Client: The target is the Enterococcus UPF0223 protein UAS_00850: MQEYQYPLDLDWSTSEMVVVMKMWEVLEAANEEGVQVADFLQAYQKFKEVVPAIGEERRLGREFEKSSGYSLYHTVKAVKEQGTGRFKMGGETKKGRKK

The starting nanobody, numbered sequentially, is: QVQLVESGGGLVQAGGSLRLSCAVSGRTSDTLQMGWFRQAPGKEREFVATIFVEYRISLYADSVKGRFTISRDTAKNMVFLQMNSLKIEDTALYYCAVNKRDSEYSVSNFLAYDYWGQGTQVTVSS

Consultant: Every structure and binding effect discussed here is a computer prediction, not a measurement.

Client: What happens with p.Tyr55Trp and p.Ile57Thr in the binder's CDR2, plus p.Tyr105His in CDR3?

Consultant: The mutant ranks level with the starting design. Tyr55 packs against target Met21; the larger tryptophan also reaches Val18 and Lys22 and hydrogen-bonds to Glu25. Thr57 keeps target Met21 but loses Tyr6, so the effects may cancel. Position 105 only grazes the target either way.

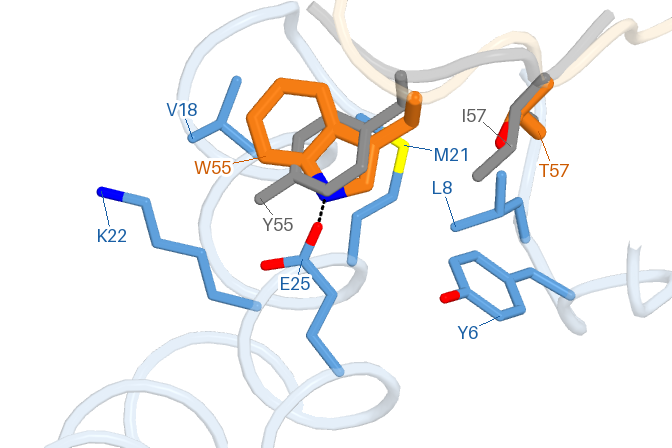
Binder p.Tyr55Trp and p.Ile57Thr near target Tyr6, Met21 and Glu25, with old side chains gray, new ones orange and target residues blue. Each close-up shows one of several predicted models, with close polar atoms joined by dashes; the text counts only contacts that most of the models share.

Client: And p.Tyr55Trp and p.Ile57Thr with CDR3's p.Ser106Pro?

Consultant: Predicted binding is about unchanged. Trp55 again spreads over the target helix and bonds to Glu25, while Thr57 gives up target Tyr6. Pro106 rests on target Asp11, as serine does. The starting design remains the current lead.

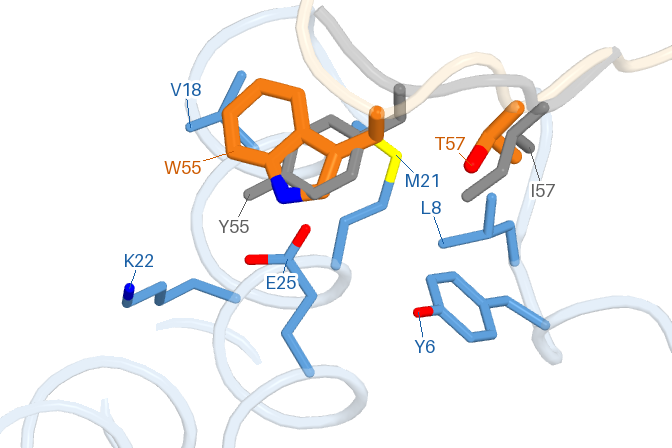
Binder p.Tyr55Trp and p.Ile57Thr beside target Tyr6, Val18, Met21 and Glu25.

Client: What about p.Leu32Ser in CDR1, with p.Ile57Tyr, p.Leu59His and p.Val107Gln?

Consultant: That is a large predicted loss, with no reliable placement on the target. In the current lead, Leu32 touches target Thr14, Ile57 meets Tyr6 and Met21, and Leu59 and Val107 both cover target Leu10 and Met17. More polar side chains probably suit this largely greasy surface poorly.

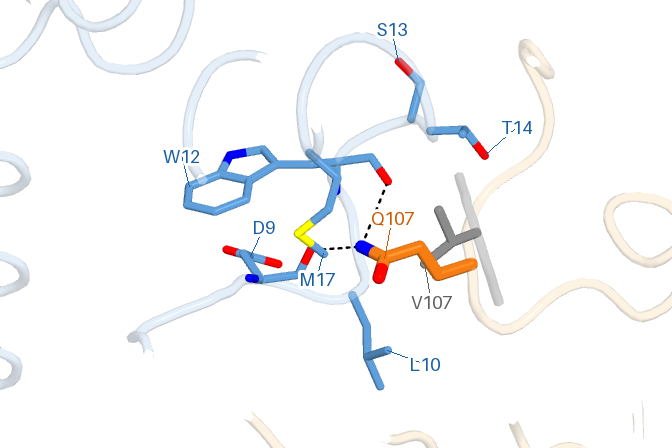
Binder p.Val107Gln among target Leu10, Trp12, Ser13 and Met17.

Client: How does p.Tyr55Trp fare with p.Asp102Pro and p.Glu104Asp in CDR3?

Consultant: It ranks higher and becomes the current lead. Trp55 adds target Val18 and Glu25 to its Met21 contact. Pro102 loses aspartate's hydrogen bonds to target Ser15 but still packs there, while Asp104 stays peripheral.

Elsewhere, binder Ser103 gains a backbone hydrogen bond to target Thr14, Gln33 loses its bond to that residue, and binder Phe47 leaves target Leu10. Binder Leu32 shifts from target Thr14 to Val18, and binder Glu54 now lies near the similarly charged target Glu25. Proline may settle CDR3 against the helix, but no single mutation can take the credit.

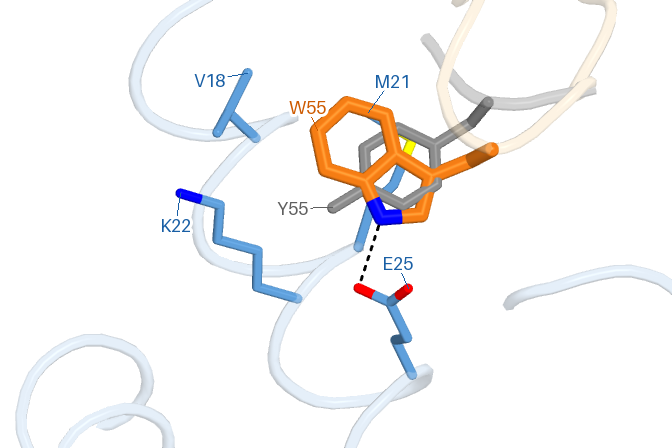
Binder p.Tyr55Trp beside target Val18, Met21, Lys22 and Glu25.

Client: On that lead, what do p.Phe52Tyr, p.Pro102Arg and p.Asp104Ser do?

Consultant: They are predicted to diminish binding sharply. Phe52, in CDR2, spans target Met17 and Met21, whereas tyrosine keeps only Met17. Arg102 adds target Val18 to its Ser15 contact but lacks proline's rigidity, and Ser104 stays marginal. Losing the methionine contact is a plausible cause.

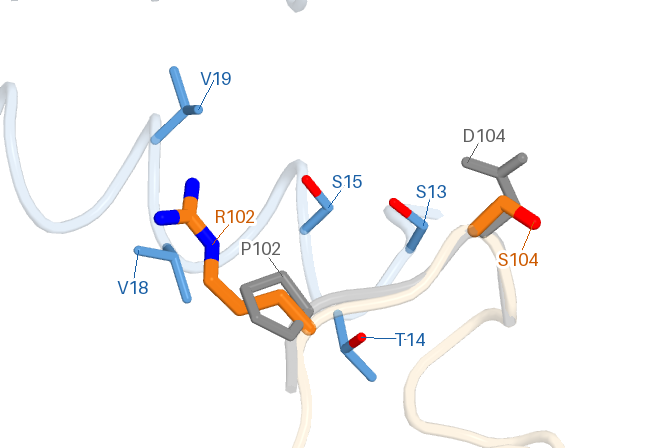
Binder p.Pro102Arg and p.Asp104Ser near target Ser13, Ser15 and Val18.

Client: What of p.Leu32Ser, p.Leu59Thr and p.Tyr105Pro?

Consultant: This is expected to be a much weaker binder, and its pose is unresolved. The smaller residues may give up Leu32's packing on target Val18 and Leu59's on target Leu10 and Met17. Tyr105 shares a backbone hydrogen bond with target Thr14, which proline, lacking an amide hydrogen, could disturb.

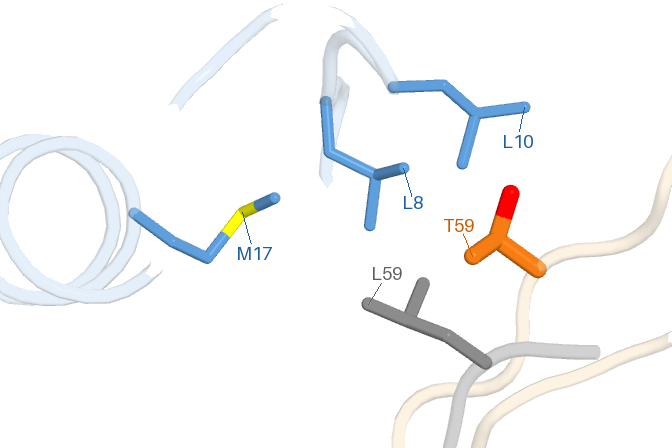
Binder p.Leu59Thr beside target Leu8, Leu10 and Met17.

Client: And p.Gln33Leu in CDR1, with p.Ser103Thr and p.Ser106Pro?

Consultant: The ranking hardly moves. Ser103 hydrogen-bonds to target Ser13, Thr14 and Ser15, largely through backbone atoms; threonine keeps only the Ser15 bonds, at no evident cost. Positions 33 and 106 merely brush the target before and after.

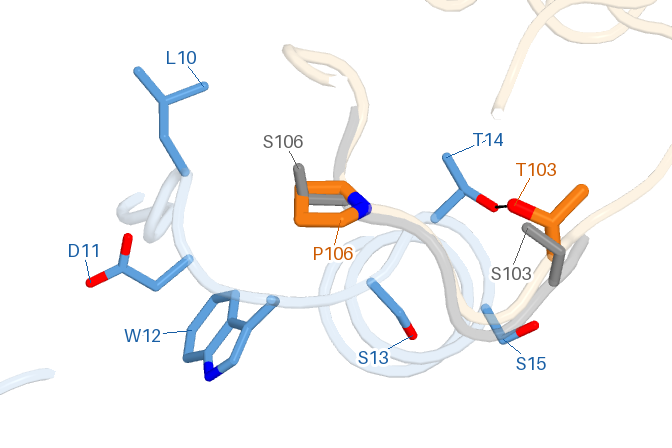
Binder p.Ser103Thr and p.Ser106Pro along target Leu10 to Ser15.

Client: How about p.Glu54His in CDR2, with p.Asn99Ile and p.Tyr105Arg in CDR3?

Consultant: The result is a predicted loss. His54 replaces a like-charge pairing with a hydrogen bond to target Glu25, which looks favorable. Arg105 keeps the backbone bond to target Thr14, and position 99 still only skims that residue. These contacts don't explain the decline.

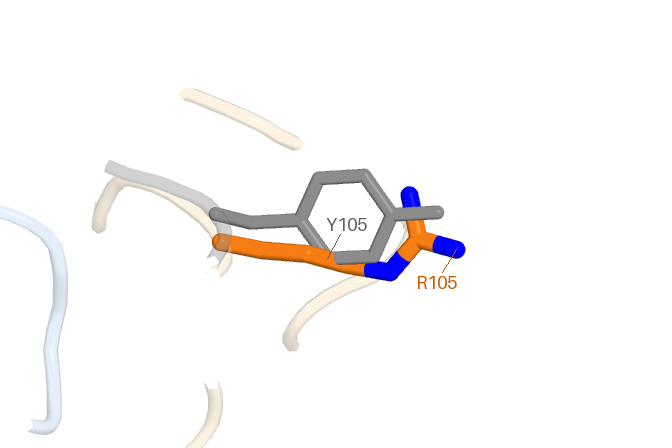
Binder p.Tyr105Arg, with no target residue close enough to be drawn.

Client: What comes of p.Phe52Leu, p.Ile57Arg and p.Ser106Pro?

Consultant: The mutant ranks lower. Leu52 holds target Met17 but loses Met21. Arg57 trades packing on target Tyr6 and Met21 for a Leu8 contact and a bond to Tyr6's backbone, while Pro106 settles on target Asp11. Binder Leu59 also loses target Met17, so thinner coverage of the methionines may be responsible.

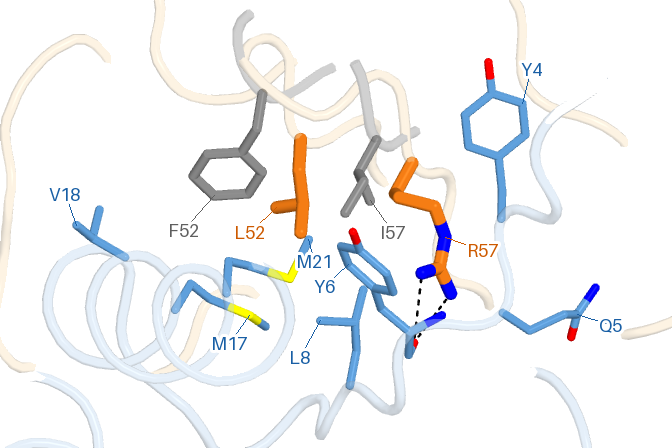
Binder p.Phe52Leu and p.Ile57Arg near target Tyr6, Leu8, Met17 and Met21.

Client: And p.Leu32Ile, p.Trp55Asp and p.Ser106Tyr?

Consultant: A steep loss is predicted, with no dependable pose. Aspartate would replace Trp55's broad packing on target Val18 and Met21 with a negative charge near Glu25. That seems the likeliest problem, though reshaping Leu32 beside target Val18 or adding bulk at 106 could contribute.

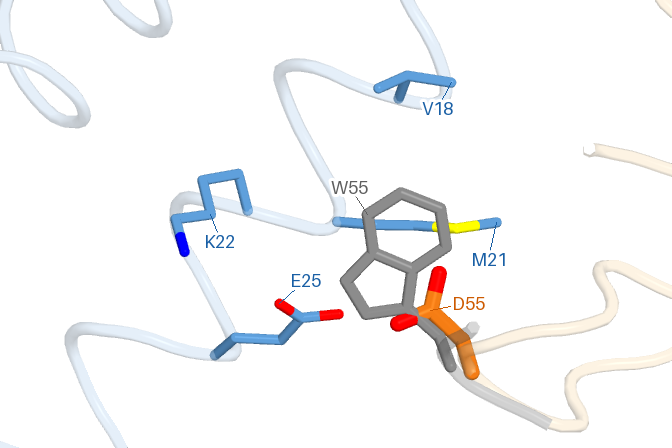
Binder p.Trp55Asp beside target Val18, Met21 and Glu25.

Client: What about p.Ser103Thr, p.Ser106Pro and p.Val107Pro?

Consultant: It is expected to bind about as well as the current lead. Pro107, compact and nonpolar like valine, keeps the packing on target Thr14 and Met17. Thr103 preserves bonds to target Thr14 and Ser15, though not Ser13, and Pro106 stays at the fringe.

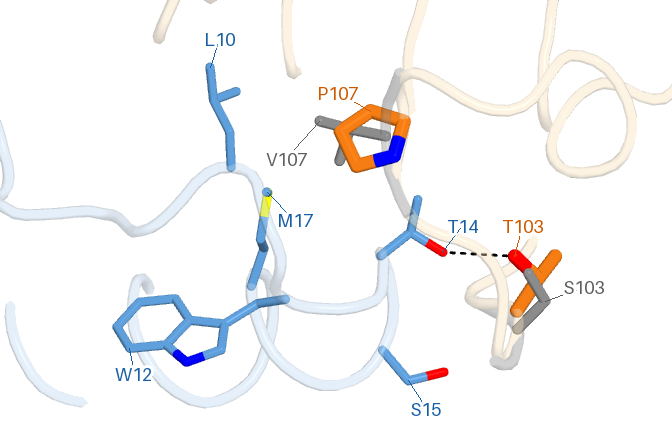
Binder p.Ser103Thr and p.Val107Pro near target Thr14, Ser15 and Met17.

Client: And p.Ile57Thr and p.Ser106Pro with CDR3's p.Leu111Arg?

Consultant: There is no appreciable predicted change. Thr57 loses target Tyr6 but retains Met21, and binder Phe47 regains target Leu10. Position 106 remains marginal, and neither residue at 111 makes lasting target contact, which may be why a charge is tolerated there.

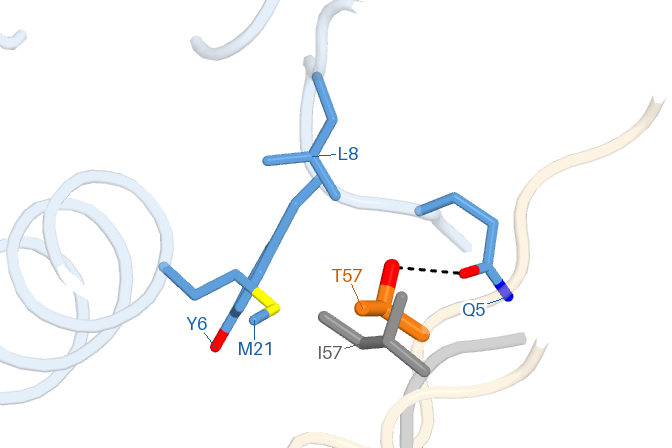
Binder p.Ile57Thr near target Tyr6, Leu8 and Met21.

Client: How do p.Leu59Asn, p.Pro102Val, p.Ser106Ile and p.Val107Gly fare?

Consultant: They rank far lower, and the complex cannot be modelled with confidence. Leu59 and Val107 both lean on target Met17; polar asparagine and glycine, which has no side chain, would probably leave it exposed. Replacing Pro102 by target Ser15 may also loosen CDR3, while the effect of enlarging the peripheral Ser106 is unclear.

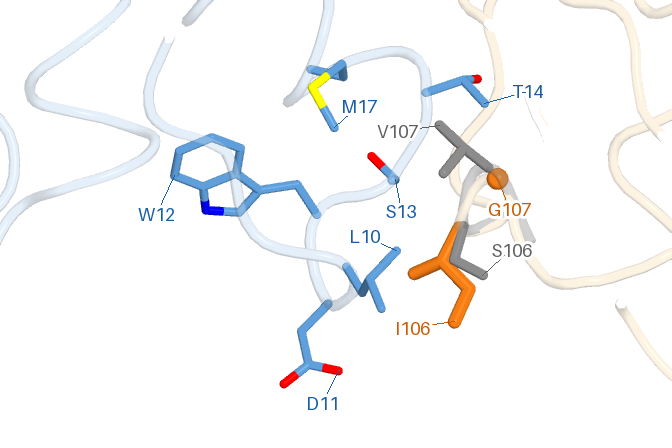
Binder p.Ser106Ile and p.Val107Gly near target Leu10, Asp11, Thr14 and Met17.

Client: What happens with p.Ile57Phe, p.Tyr105Asn and p.Ser106Gly?

Consultant: Binding is predicted to diminish greatly. Yet Phe57 still meets target Tyr6 and Met21, Asn105 keeps the backbone bond to target Thr14, and Gly106 sheds only faint contacts. Extra loop flexibility is one possibility, but the contacts offer no clear explanation.

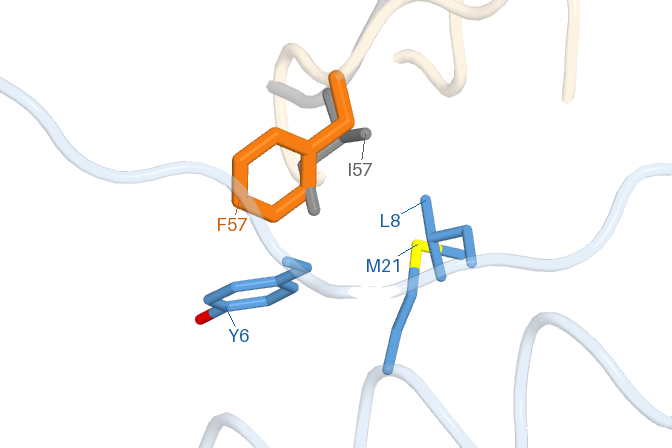
Binder p.Ile57Phe beside target Tyr6, Leu8 and Met21.

Client: And p.Glu54Tyr with p.Ser106Pro, p.Ala112Ile and p.Tyr113Trp in CDR3?

Consultant: That gives a predicted gain, making this mutant the current lead. Tyr54 has no persistent target contact, but it removes the negative charge near target Glu25. Pro106 and Ile112 only graze the target, as their predecessors do, position 113 stays clear of it, and binder Leu32 loses target Val18.

Charge relief or a firmer CDR3 might help. However, the His54 mutant also removes that charge and ranks lower, and several Pro106 mutants rank level, so the cause stays uncertain.

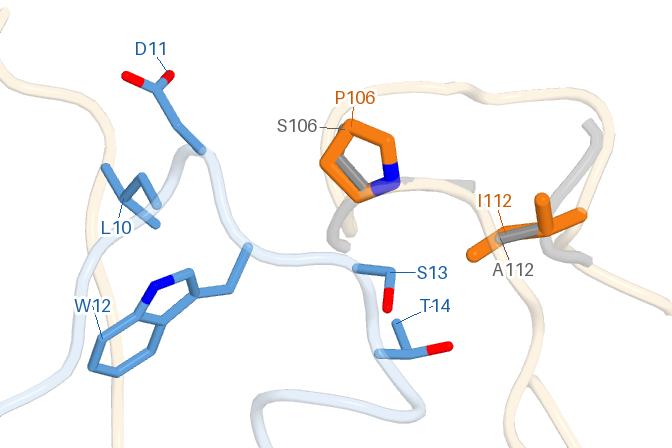
Binder p.Ser106Pro and p.Ala112Ile near target Leu10 to Thr14.

Client: On this lead, what about p.Gln33Ile, p.Ile57Thr, p.Ser103Thr and p.Val107Pro?

Consultant: The two rank about equally. Thr57 adds target Leu8 and Met21 to its Tyr6 contact, and Pro107 adds target Thr14 to Met17. Thr103 keeps most of serine's bonding, and Ile33 stays marginal. Binder Pro102 loses target Val18 and Trp55 packs less against target Glu25, perhaps offsetting the additions.

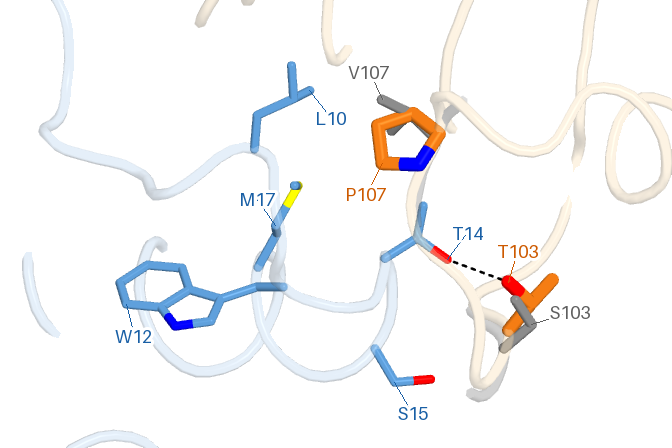
Binder p.Ser103Thr and p.Val107Pro beside target Thr14, Ser15 and Met17.

Client: What do p.Phe52Tyr, p.Pro102Ile and p.Ser103Asn do?

Consultant: They make an expected much weaker binder. Tyr52 again loses target Met21, and binder Val107 slips off target Met17. Ile102 still covers target Ser15 and Val18, while Asn103 keeps backbone bonds but loses serine's side-chain bond to target Thr14. Poorer methionine packing is again a suspect.

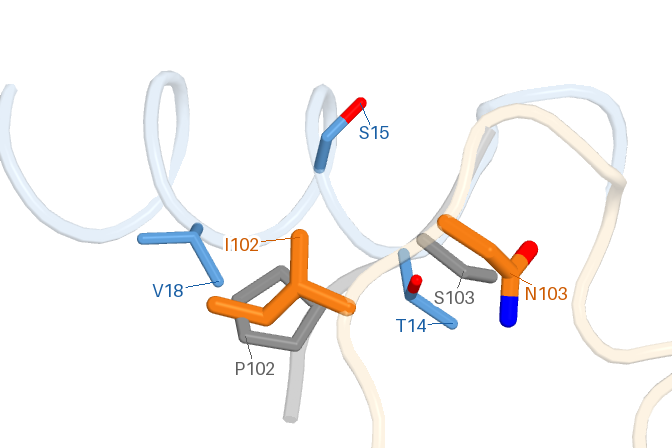
Binder p.Pro102Ile and p.Ser103Asn near target Thr14, Ser15 and Val18.

Client: And p.Trp55Gln, p.Ser103Asn, p.Asp104Pro and p.Pro106Asp?

Consultant: The predicted loss is large, and no trustworthy pose emerges. Glutamine is unlikely to match Trp55's coverage of target Tyr6, Val18, Met21 and Glu25. Positions 104 and 106 have only faint contacts, but moving a proline between them could distort the loop that holds residue 103 against target Ser13 to Ser15.

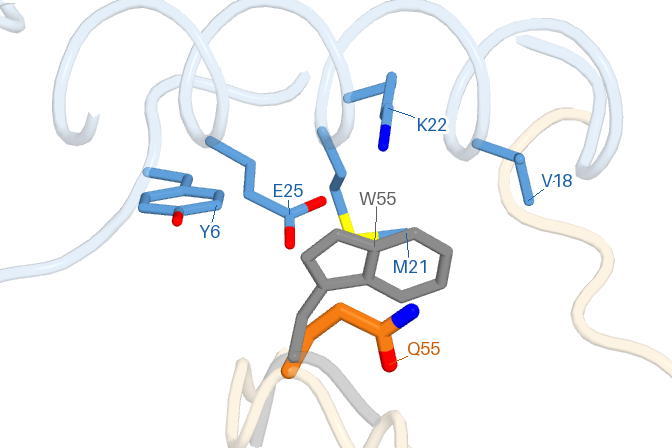
Binder p.Trp55Gln, overlaid on the earlier design's pose, near target Tyr6, Val18, Met21 and Glu25.

Client: Which design is best overall?

Consultant: The current lead, carrying p.Glu54Tyr, p.Tyr55Trp, p.Asp102Pro, p.Glu104Asp, p.Ser106Pro, p.Ala112Ile and p.Tyr113Trp. It ranks far higher than the start, with a confidently modelled interface.

Its sequence is: QVQLVESGGGLVQAGGSLRLSCAVSGRTSDTLQMGWFRQAPGKEREFVATIFVYWRISLYADSVKGRFTISRDTAKNMVFLQMNSLKIEDTALYYCAVNKRPSDYPVSNFLIWDYWGQGTQVTVSS

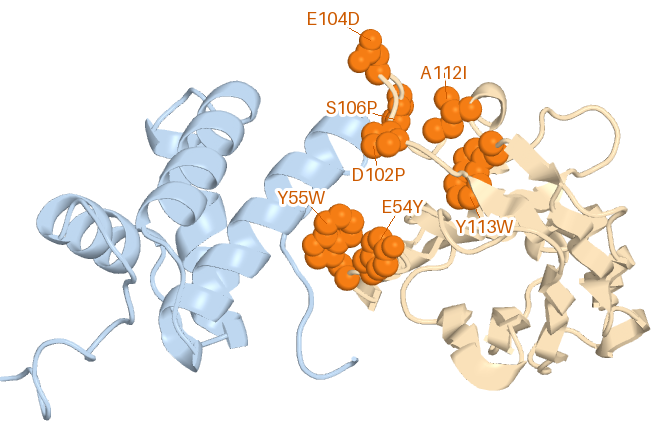
The final complex, target pale blue and binder pale orange, with side chains that differ from the start as orange spheres.

Client: What does this target want from a binder?

Consultant: The predictions favor nonpolar coverage of its helix and adjoining loop. Binder Phe52 spans target Met17 and Met21, Leu59 covers target Leu8, Leu10 and Met17, and Trp55 combines broad packing with a hydrogen bond to target Glu25. Compact side chains suit 57, isoleucine or threonine beside target Tyr6, and 107, valine or proline on target Met17.

In CDR3, they favor Pro102 against target Ser15 and Val18, serine or threonine at 103 bonding to the start of the helix, and Tyr105, whose backbone pairs with target Thr14.

They disfavor replacing Phe52 or Pro102, smaller polar residues at 55, polar ones at 59, bulky ones at 57, and glycine or glutamine at 107. Because every mutant combines several mutations, these are inferred patterns, and no single substitution is tested alone.